Substitutions in a minibinder against a bacterial EVE domain-containing protein

The target is a bacterial EVE domain-containing protein, possibly a single domain of it: MSITRDFAILAPVPEMHLISGKETCDREQKVAFGSQAWELFREVDKLRNGDDVEVFIYASQAEKTILEVTWHGVYVGHKDSRNGRYPGDKKFRPSSSASDSPTWAVYWEVQELKQLPEADCIQIVSLRGFRKKSNYQSFIPDKPLLIEHP

The starting design is a helical minibinder of 92 residues: MSPAVREFIEAFEELVRAQNAPDVGSPEGKERQYALLDRLEDAVDEVLEAGDGEAIREILAYLEGNESESASIASLDPMWEALEEALEALAQ

The two are predicted to dock like this:
């Protein structure tokens, strides 16, 4: 197993799914999150050519808005949804996902999900889009993005 | 504004809508997005082949002014890079 060195994923995930997703990931060694960003994950899979990809996660829908990456994991692939549902084993879904109403286009899978110690958190404004010349402006990502590896 | 720049902007705005549509993950939704990406590529190819520096600058300014949306479209990255390289080459 190798990890890409030149790019990574920046992704928002609701805080409730991160908290329960860590429990799932610790127990099952993998957790799956839903997304509508099928095109991004297709592009990630082309670029990574089978390597794993670090994912830097912003906790969305948190009680206090923080413009930082506070979670980290290792992206190992994605699956297209089957009629909006996760086609893999349901044991890999966070327990909190039972409250989700929307159907997803894709489910992306993460290993080694963890919350970062404060010293390791990364300001989102310091991140640069993959193949971009400038850092992001002050906006909060609402979808997964390709970034230059921090 | 050149017709290629207008086409790029129209296709871009349609693509953003398609990414937010309820059918985004369906085969039909994916085919529509592929067709819109092809329209974007064709418009970029046209301005690059023409060496139209004003049109290149207009597209880049538009993408920068729509950073959140453009950042969410990973397939734009090669087009964006090609536009920037072409503009730099024209400046020499």
């Amino acid at each position: 197993m190798s990890i890409t060195r030149d790019f990574a994923i920046l992704a928002p995930v609701p805080e409730m799914h991160l908290i329960s997703g860590k429990e799932t990931c610790d127990r099952e060694q993998k957790v799956a999150f839903g997304s509508q960003a099928w095109e991004l994950f297709r592009e990630v899979d082309k670029l990574r050519n089978g390597d794993d990809v670090e994912v830097f996660i912003y906790a969305s829908q948190a009680e206090k808005t923080i413009l930082e990456v506070t979670w980290h994991g290792v992206y190992v692939g994605h699956k297209d949804s089957r009629n909006g549902r996760y086609p893999g084993d349901k044991k890999f879904r966070p327990s909190s996902s039972a409250s989700d109403s929307p159907t997803w286009a894709v489910y992306w899978e993460v290993q080694e999900l963890k919350q970062l110690p404060e010293a390791d958190c990364i300001q989102i404004v310091s991140l640069r889009g993959f193949r971009k010349k400038s850092n992001y402006q002050s906006f909060i990502p609402d979808k997964p993005l390709l970034i230059e590896h921090p | 504004m050149s017709p290629a720049v207008r086409e790029f902007i129209e296709a871009f705005e349609e693509l953003v809508r398609a990414q937010n549509a309820p059918d985004v993950g369906s085969p039909e939704g994916k085919e529509r997005q592929y067709a819109l990406l092809d329209r974007l590529e064709d418009a970029v190819d046209e301005v690059l082949e023409a060496g139209d520096g004003e049109a290149i600058r207009e597209i880049l300014a538009y993408l920068e002014g729509n950073e959140s949306e453009s950042a969410s479209i990973a397939s734009l990255d090669p087009m964006w890079e090609a536009l920037e390289e072409a503009l730099e080459a024209l400046a020499q």

On one side of the target site, Gln36 leads into a helix bearing Trp38, Glu39, Leu40, Arg42 and Glu43. On the other, a long loop carries the basic Arg131, Lys132, Lys133 and Lys143 and the aromatic Tyr136 and Phe139. The binder starts with helix 2 against Trp38, helix 4 against Phe139, and helix 5 running from Glu39 to Lys133.

Every structure here is modelled, and every effect on binding comes from a computed assessment of the interface rather than an experiment. Each mutant is made from, and compared with, the baseline, meaning the best design so far.

1. What does Gly25→Pro do in the binder loop before helix 2? It is predicted to destabilize the complex greatly. Glycine only grazes target Ala105, yet with proline the binder cannot be placed reliably. Proline restricts the backbone far more than glycine does, so the loop may need a shape that proline cannot adopt. The starting design remains the baseline.

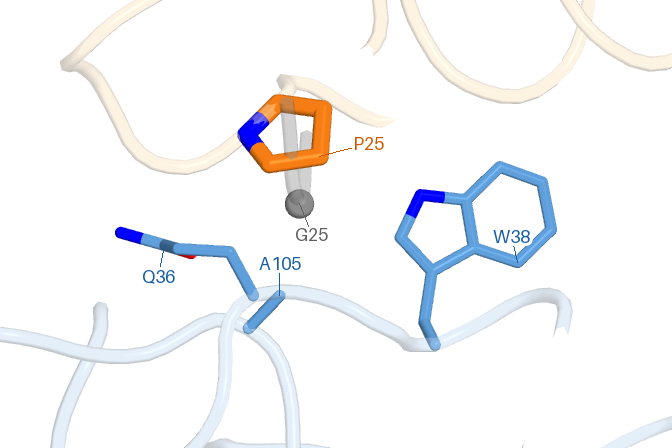
Gly25→Pro, with the old residue in gray, the new one in orange, and target Gln36, Trp38 and Ala105 in blue. Only one of the repeated predictions is pictured each time, with dashes for its possible hydrogen bonds; the text follows the consensus of the predictions, so the two can differ.

2. Does Lys30→Arg, an exchange of one positive side chain for another in helix 2, matter? Yes, the predicted effect is positive. Both residues lie against target Trp38 and form a salt bridge with target Asp80, while binder Tyr34 gains a hydrogen bond to target Arg42. That bond, or the fit of arginine's flat guanidinium group beside the indole ring, may account for the gain. Arg30 is carried forward.

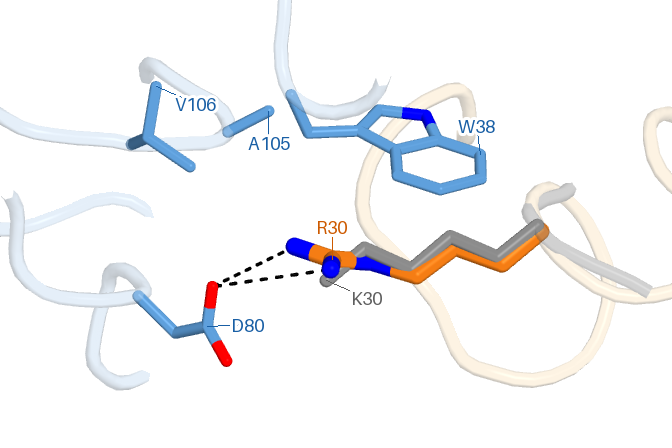
Lys30→Arg beside target Trp38, Asp80, Ala105 and Val106.

3. What follows from Glu67→Val in helix 4 together with Glu81→Gln in helix 5? The pair is predicted to weaken binding sharply. In the baseline, Glu67 rests on target Gln137 and Glu81 brushes target Arg131; the mutant has no dependable pose. Removing negative charge near a basic loop could be costly, as could putting valine in a helix, but neither substitution can be singled out. Both are dropped.

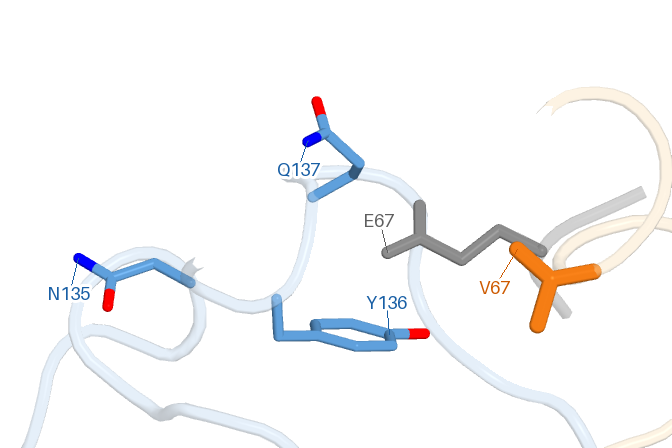
Glu67→Val, laid onto the baseline pose, near target Asn135, Tyr136 and Gln137.

4. How does helix 2 take Arg30→Lys combined with Gln33→His? Predicted binding is essentially unchanged. Lys30 retains the contacts with target Trp38 and Asp80. His33 lacks glutamine's hydrogen bond to Trp38 but lies against both that residue and target Glu39, and binder Glu67 picks up target Phe139. Losses and gains may cancel, and the baseline stands.

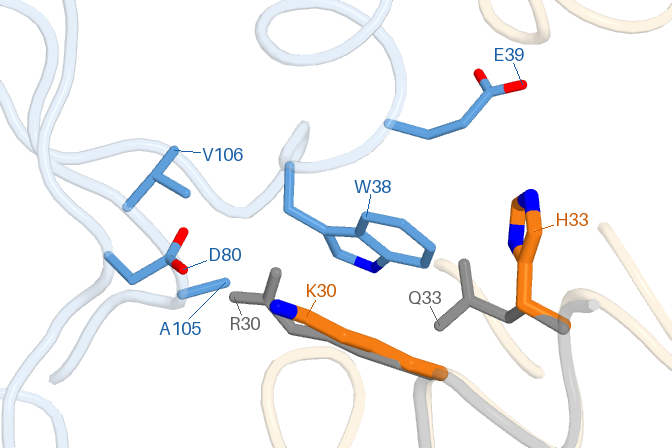
Arg30→Lys and Gln33→His with target Trp38, Glu39, Asp80 and Ala105.

5. What about Ala71→Ser in helix 4 with Pro78→Arg in helix 5? This mutant is predicted to stabilize the complex greatly. Ala71 sits against target Leu145, whereas serine only skims it, along with target Lys132 and Phe139. Pro78 has no lasting partner, but arginine forms a salt bridge with target Glu43, and binder Glu67 gains contact with Phe139. The new charge pair and a helix relieved of proline are plausible causes, though this mutant cannot divide the credit. Both substitutions enter the baseline.

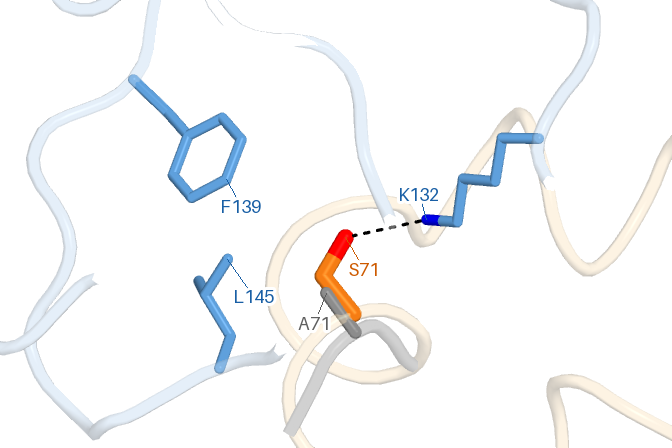
Ala71→Ser among target Lys132, Phe139 and Leu145.

6. Where does Ser2→Arg, near the binder's amino terminus, lead when paired with Arg30→Lys? The predicted effect is strongly negative. Position 2 makes no steady contact with the target in either form. Lys30 holds on to target Trp38 and Asp80 but lacks the hydrogen bond that Arg30 now makes to the backbone of target Ala105; binder Gln33 regains one to Trp38. Lysine may fit this spot less well, although an indirect effect of Arg2 cannot be excluded. Neither is kept.

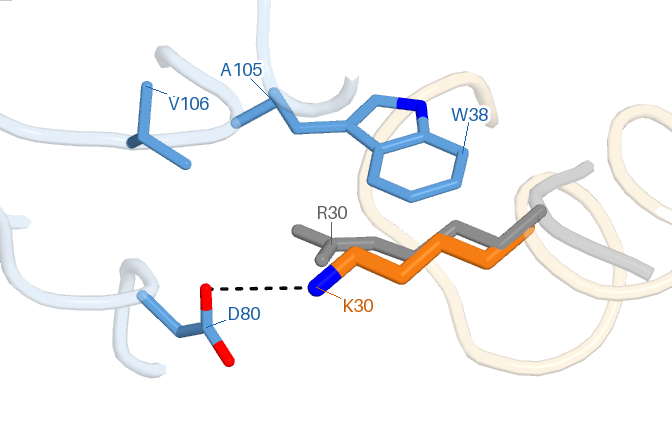
Arg30→Lys near target Trp38, Asp80, Ala105 and Val106.

7. What happens when Gln33→His accompanies Ile73→Val, in the loop between helices 4 and 5? Binding is predicted to weaken. His33 adds target Glu39 to the existing contact with Trp38, and residue 73 grazes Glu39 either way. Nearby, binder Tyr34 loses its packing against target Arg42, and binder Arg30 comes close to that same positive residue. Repulsion and lost packing could both contribute. The baseline is unchanged.

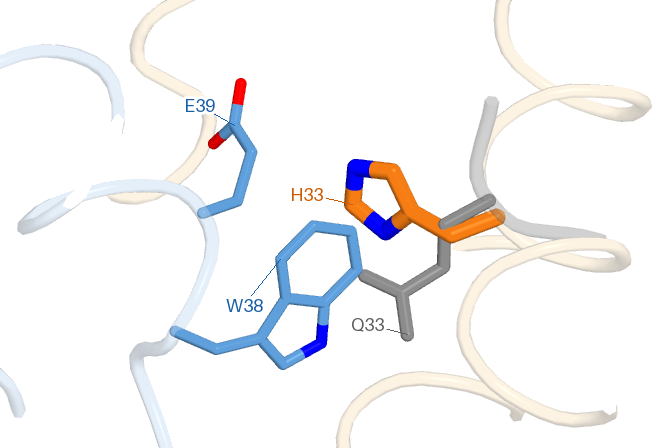
Gln33→His beside target Trp38 and Glu39.

8. How does Ser75→Asp fare near the start of helix 5? It is predicted to destabilize the complex severely. Serine hydrogen-bonds to target Glu39 through both its backbone and its side chain, whereas the mutant finds no convincing placement. Aspartate would replace a hydroxyl donor with a negative charge facing another negative charge, which is the likely difficulty. Ser75 stays.

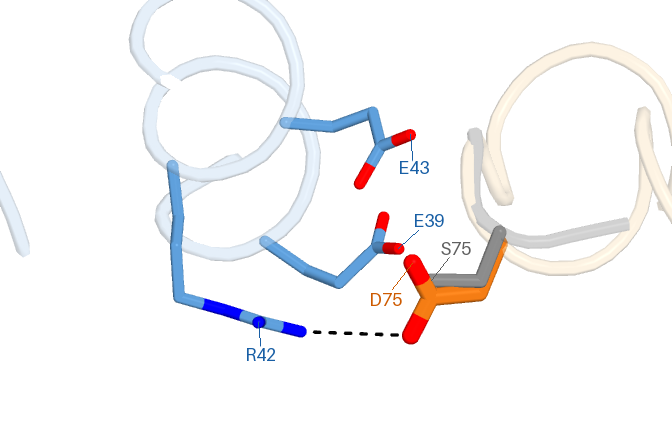
Ser75→Asp with target Glu39, Arg42 and Glu43.

9. Does Asn66→His, in the loop before helix 4, make a difference? The predicted effect is about neutral. Neither side chain has a steady partner on the target, which fits that result. Binder Glu81 settles against target Arg131, but with no clear overall benefit, so the baseline keeps Asn66.

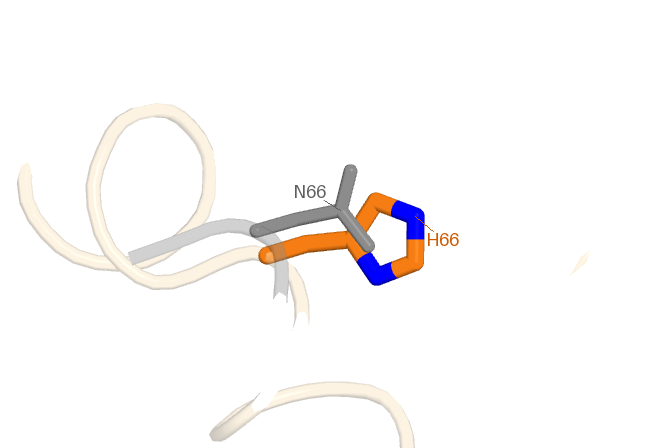
Asn66→His, with no target residue close enough to be drawn.

10. What does Ile73→Val do on its own? It is predicted to weaken binding greatly. Isoleucine has only a glancing contact with target Glu39, yet removing a single carbon leaves the binder's position uncertain. The contacts do not explain this, or why the penalty is milder alongside His33. Isoleucine may support the loop from within the binder, and it is retained.

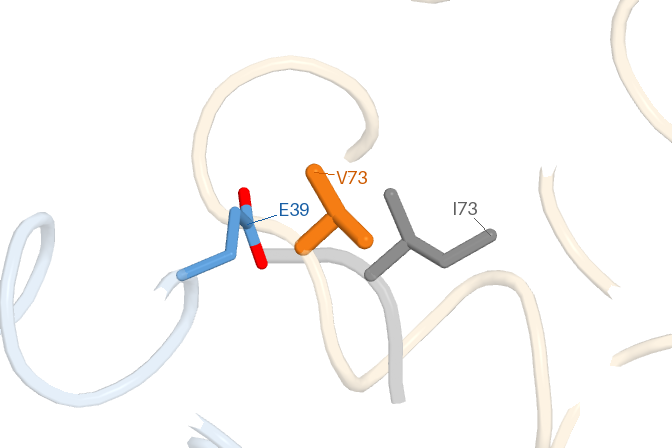
Ile73→Val, laid onto the baseline pose, near target Glu39.

11. What comes of reversing a charge in helix 5 with Glu84→Lys? A large loss of binding is predicted. Glu84 lies against target Lys133, and with lysine in its place no trustworthy pose emerges. A positive side chain is probably repelled by this basic stretch of the target. The substitution is discarded.

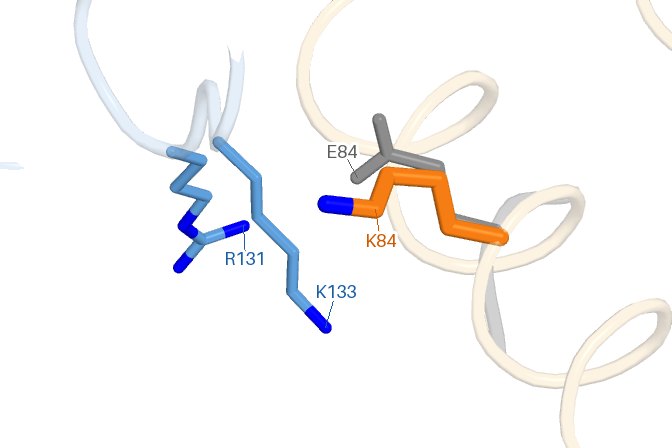
Glu84→Lys, laid onto the baseline pose, near target Arg131 and Lys133.

12. How do Arg30→Lys and Gln33→His behave now that the baseline contains Ser71 and Arg78? Here they are predicted to destabilize the complex substantially. Lys30 still meets target Trp38, but arginine's links to target Asp80 and Ala105 are gone. His33 again touches Trp38 and Glu39. A lysine left without its charge partner may be part of the cost. The same pair is neutral in mutant 4, so its effect depends on the surrounding sequence. The baseline holds.

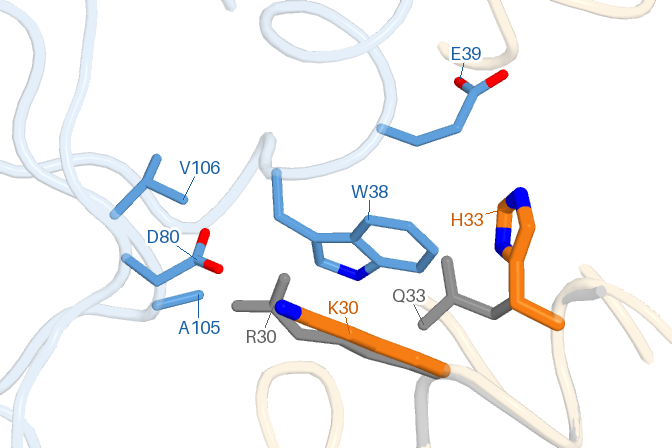
Arg30→Lys and Gln33→His near target Trp38, Glu39, Asp80 and Ala105.

13. What is the result of Arg78→Ala in helix 5? The predicted effect is negative. The salt bridge with target Glu43 disappears, and alanine merely brushes target Arg131. Since alanine suits a helix well, this suggests that arginine contributes something beyond replacing proline, plausibly its charge. Arg78 remains.

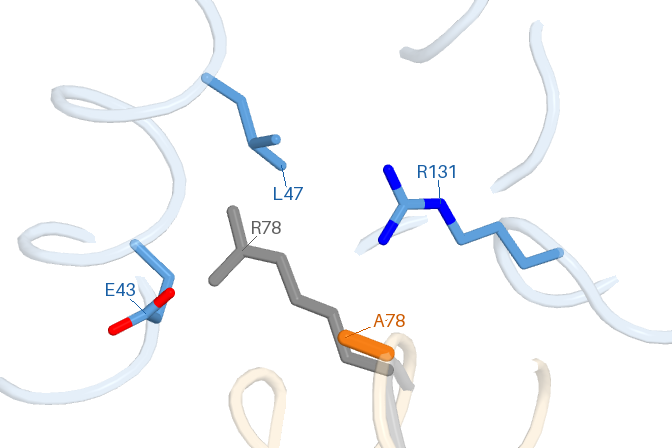
Arg78→Ala with target Glu43, Leu47 and Arg131.

14. How does the loop before helix 2 respond to Val24→Leu? Predicted binding falls steeply. Valine nestles against target Gln36 and makes a backbone hydrogen bond to target Trp38, while the leucine mutant cannot be positioned with confidence. Both side chains are hydrophobic, so shape is the likelier issue: the longer one may push the backbone out of place. Val24 is kept.

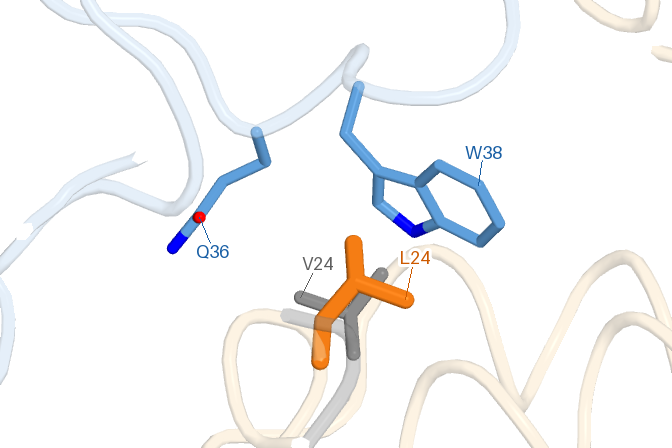
Val24→Leu beside target Gln36 and Trp38.

15. And Glu88→Lys, toward the end of helix 5? This is predicted to weaken binding considerably. Glutamate forms a salt bridge with target Lys133, whereas lysine makes no lasting contact. Binder Gln33 recovers its hydrogen bond to target Trp38, but that apparently cannot offset trading an attraction for a like charge. The mutant is set aside.

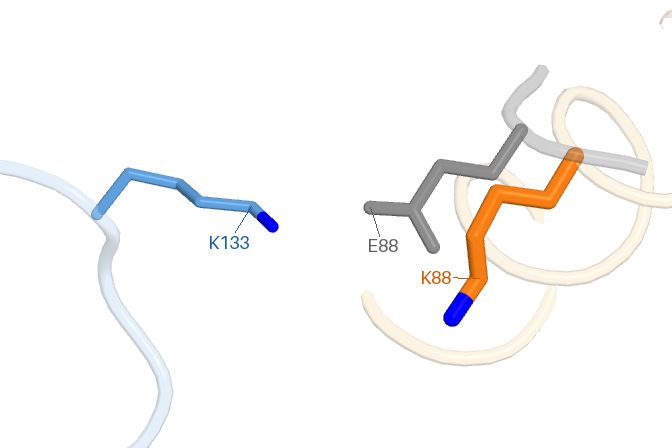
Glu88→Lys near target Lys133.

16. What if that position takes an uncharged aromatic residue, with Glu88→Trp? Again the predicted effect is strongly negative. The salt bridge to target Lys133 is lost, and the ring finds no steady contact in return. Because a neutral replacement also fares badly, loss of the charge pair explains both mutants better than repulsion alone. Glu88 stays in the baseline.

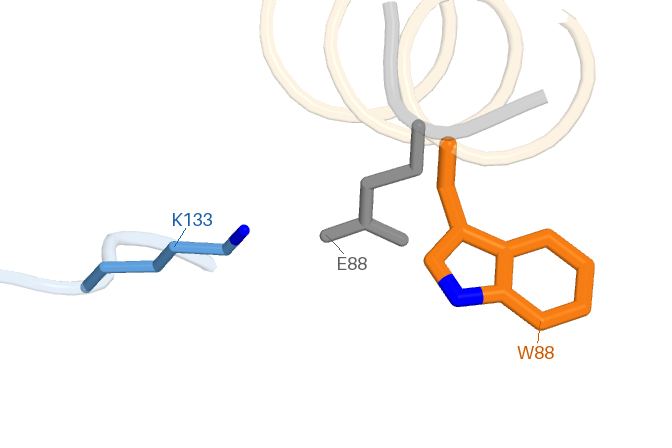
Glu88→Trp near target Lys133.

17. What do Arg30→Val and Gln33→Met do together in helix 2? They are predicted to strengthen binding. Both new side chains lie against target Trp38, as the old ones do. Arginine's bonds to target Asp80 and Ala105 vanish, as does the packing of binder Tyr34 against target Arg42, while binder Glu81 gains contact with target Arg131. Nonpolar cover for the indole may be worth more than polar bonds that must compete with water. Neither substitution is tested alone, and both are carried forward.

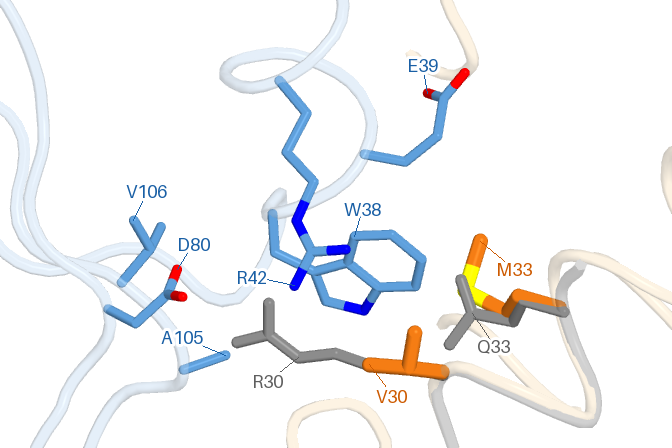
Arg30→Val and Gln33→Met with target Trp38, Glu39, Arg42, Asp80 and Ala105.

18. How does the binder fare with Gly29→Met in helix 2 and Trp80→Asp in helix 5? The combination is predicted to destabilize the complex. Gly29 grazes target Trp38, but methionine has no steady contact. The binder's new Asp80 stays against target Lys132, as tryptophan does, and adds a salt bridge to it, yet binder Val24 loses its backbone hydrogen bond to Trp38. That loss, or the missing aromatic surface, may outweigh the new charge pair. Neither substitution is adopted.

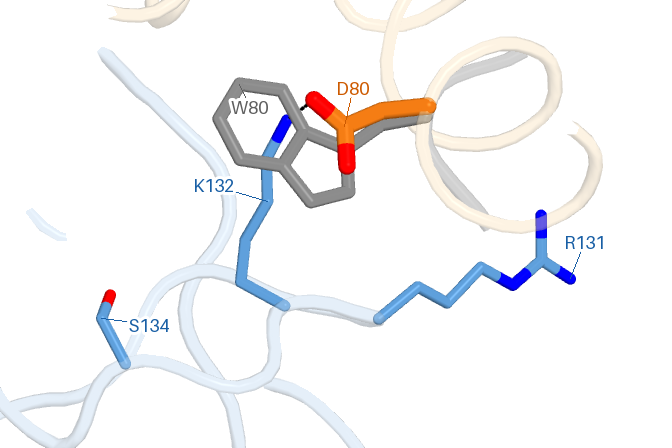
Binder Trp80→Asp beside target Arg131, Lys132 and Ser134.

The best design is mutant 17, which differs from the start by Lys30→Val, Gln33→Met, Ala71→Ser and Pro78→Arg. It is predicted to bind far more strongly than the starting design, and its interface is modelled with confidence.

Its sequence is: MSPAVREFIEAFEELVRAQNAPDVGSPEGVERMYALLDRLEDAVDEVLEAGDGEAIREILAYLEGNESESSSIASLDRMWEALEEALEALAQ

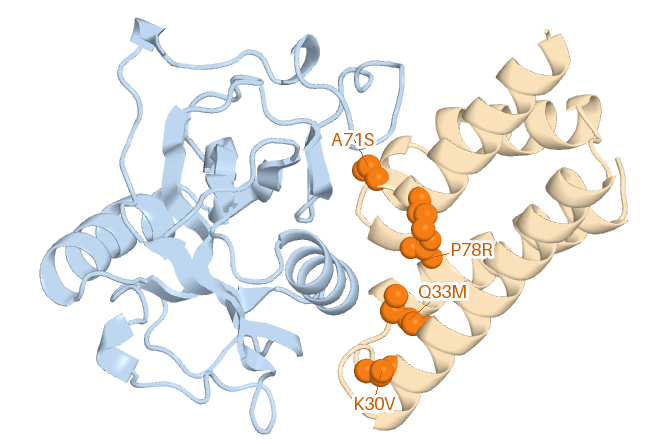
The whole final complex, with the target in pale blue, the binder in pale orange and the side chains that differ from the start as orange spheres.

What, then, does this target want from a binder? Around target Trp38, the predictions favor nonpolar cover from binder Val30 and Met33, taken as a pair, together with Tyr34, which also hydrogen-bonds to target Arg42. A salt bridge to target Asp80 is dispensable in that setting. The preceding binder loop does best with compact Val24 and flexible Gly25.

At target Glu39, the predictions favor hydrogen-bond donors, supplied by the backbone of binder Ala74 and Ser75 and by the serine hydroxyl. Arginine is preferred at binder position 78, although its salt bridge to target Glu43 is not a steady feature of the final model.

Along the target's basic loop, the favored binder face is acidic: Asp77 pairs with Lys132, Glu81 with Arg131, and Glu88 with Lys133, which Glu84 also touches. Binder Trp80 adds packing against Lys132, while Glu67, Ser68 and Ser71 cover the region of target Tyr136 and Phe139.

The predictions argue against lysine at binder position 84, loss of the acid at 88, aspartate at 75, and proline at 25. They also disfavor the seemingly mild Val24→Leu and Ile73→Val, so even conservative substitutions in these loops call for caution.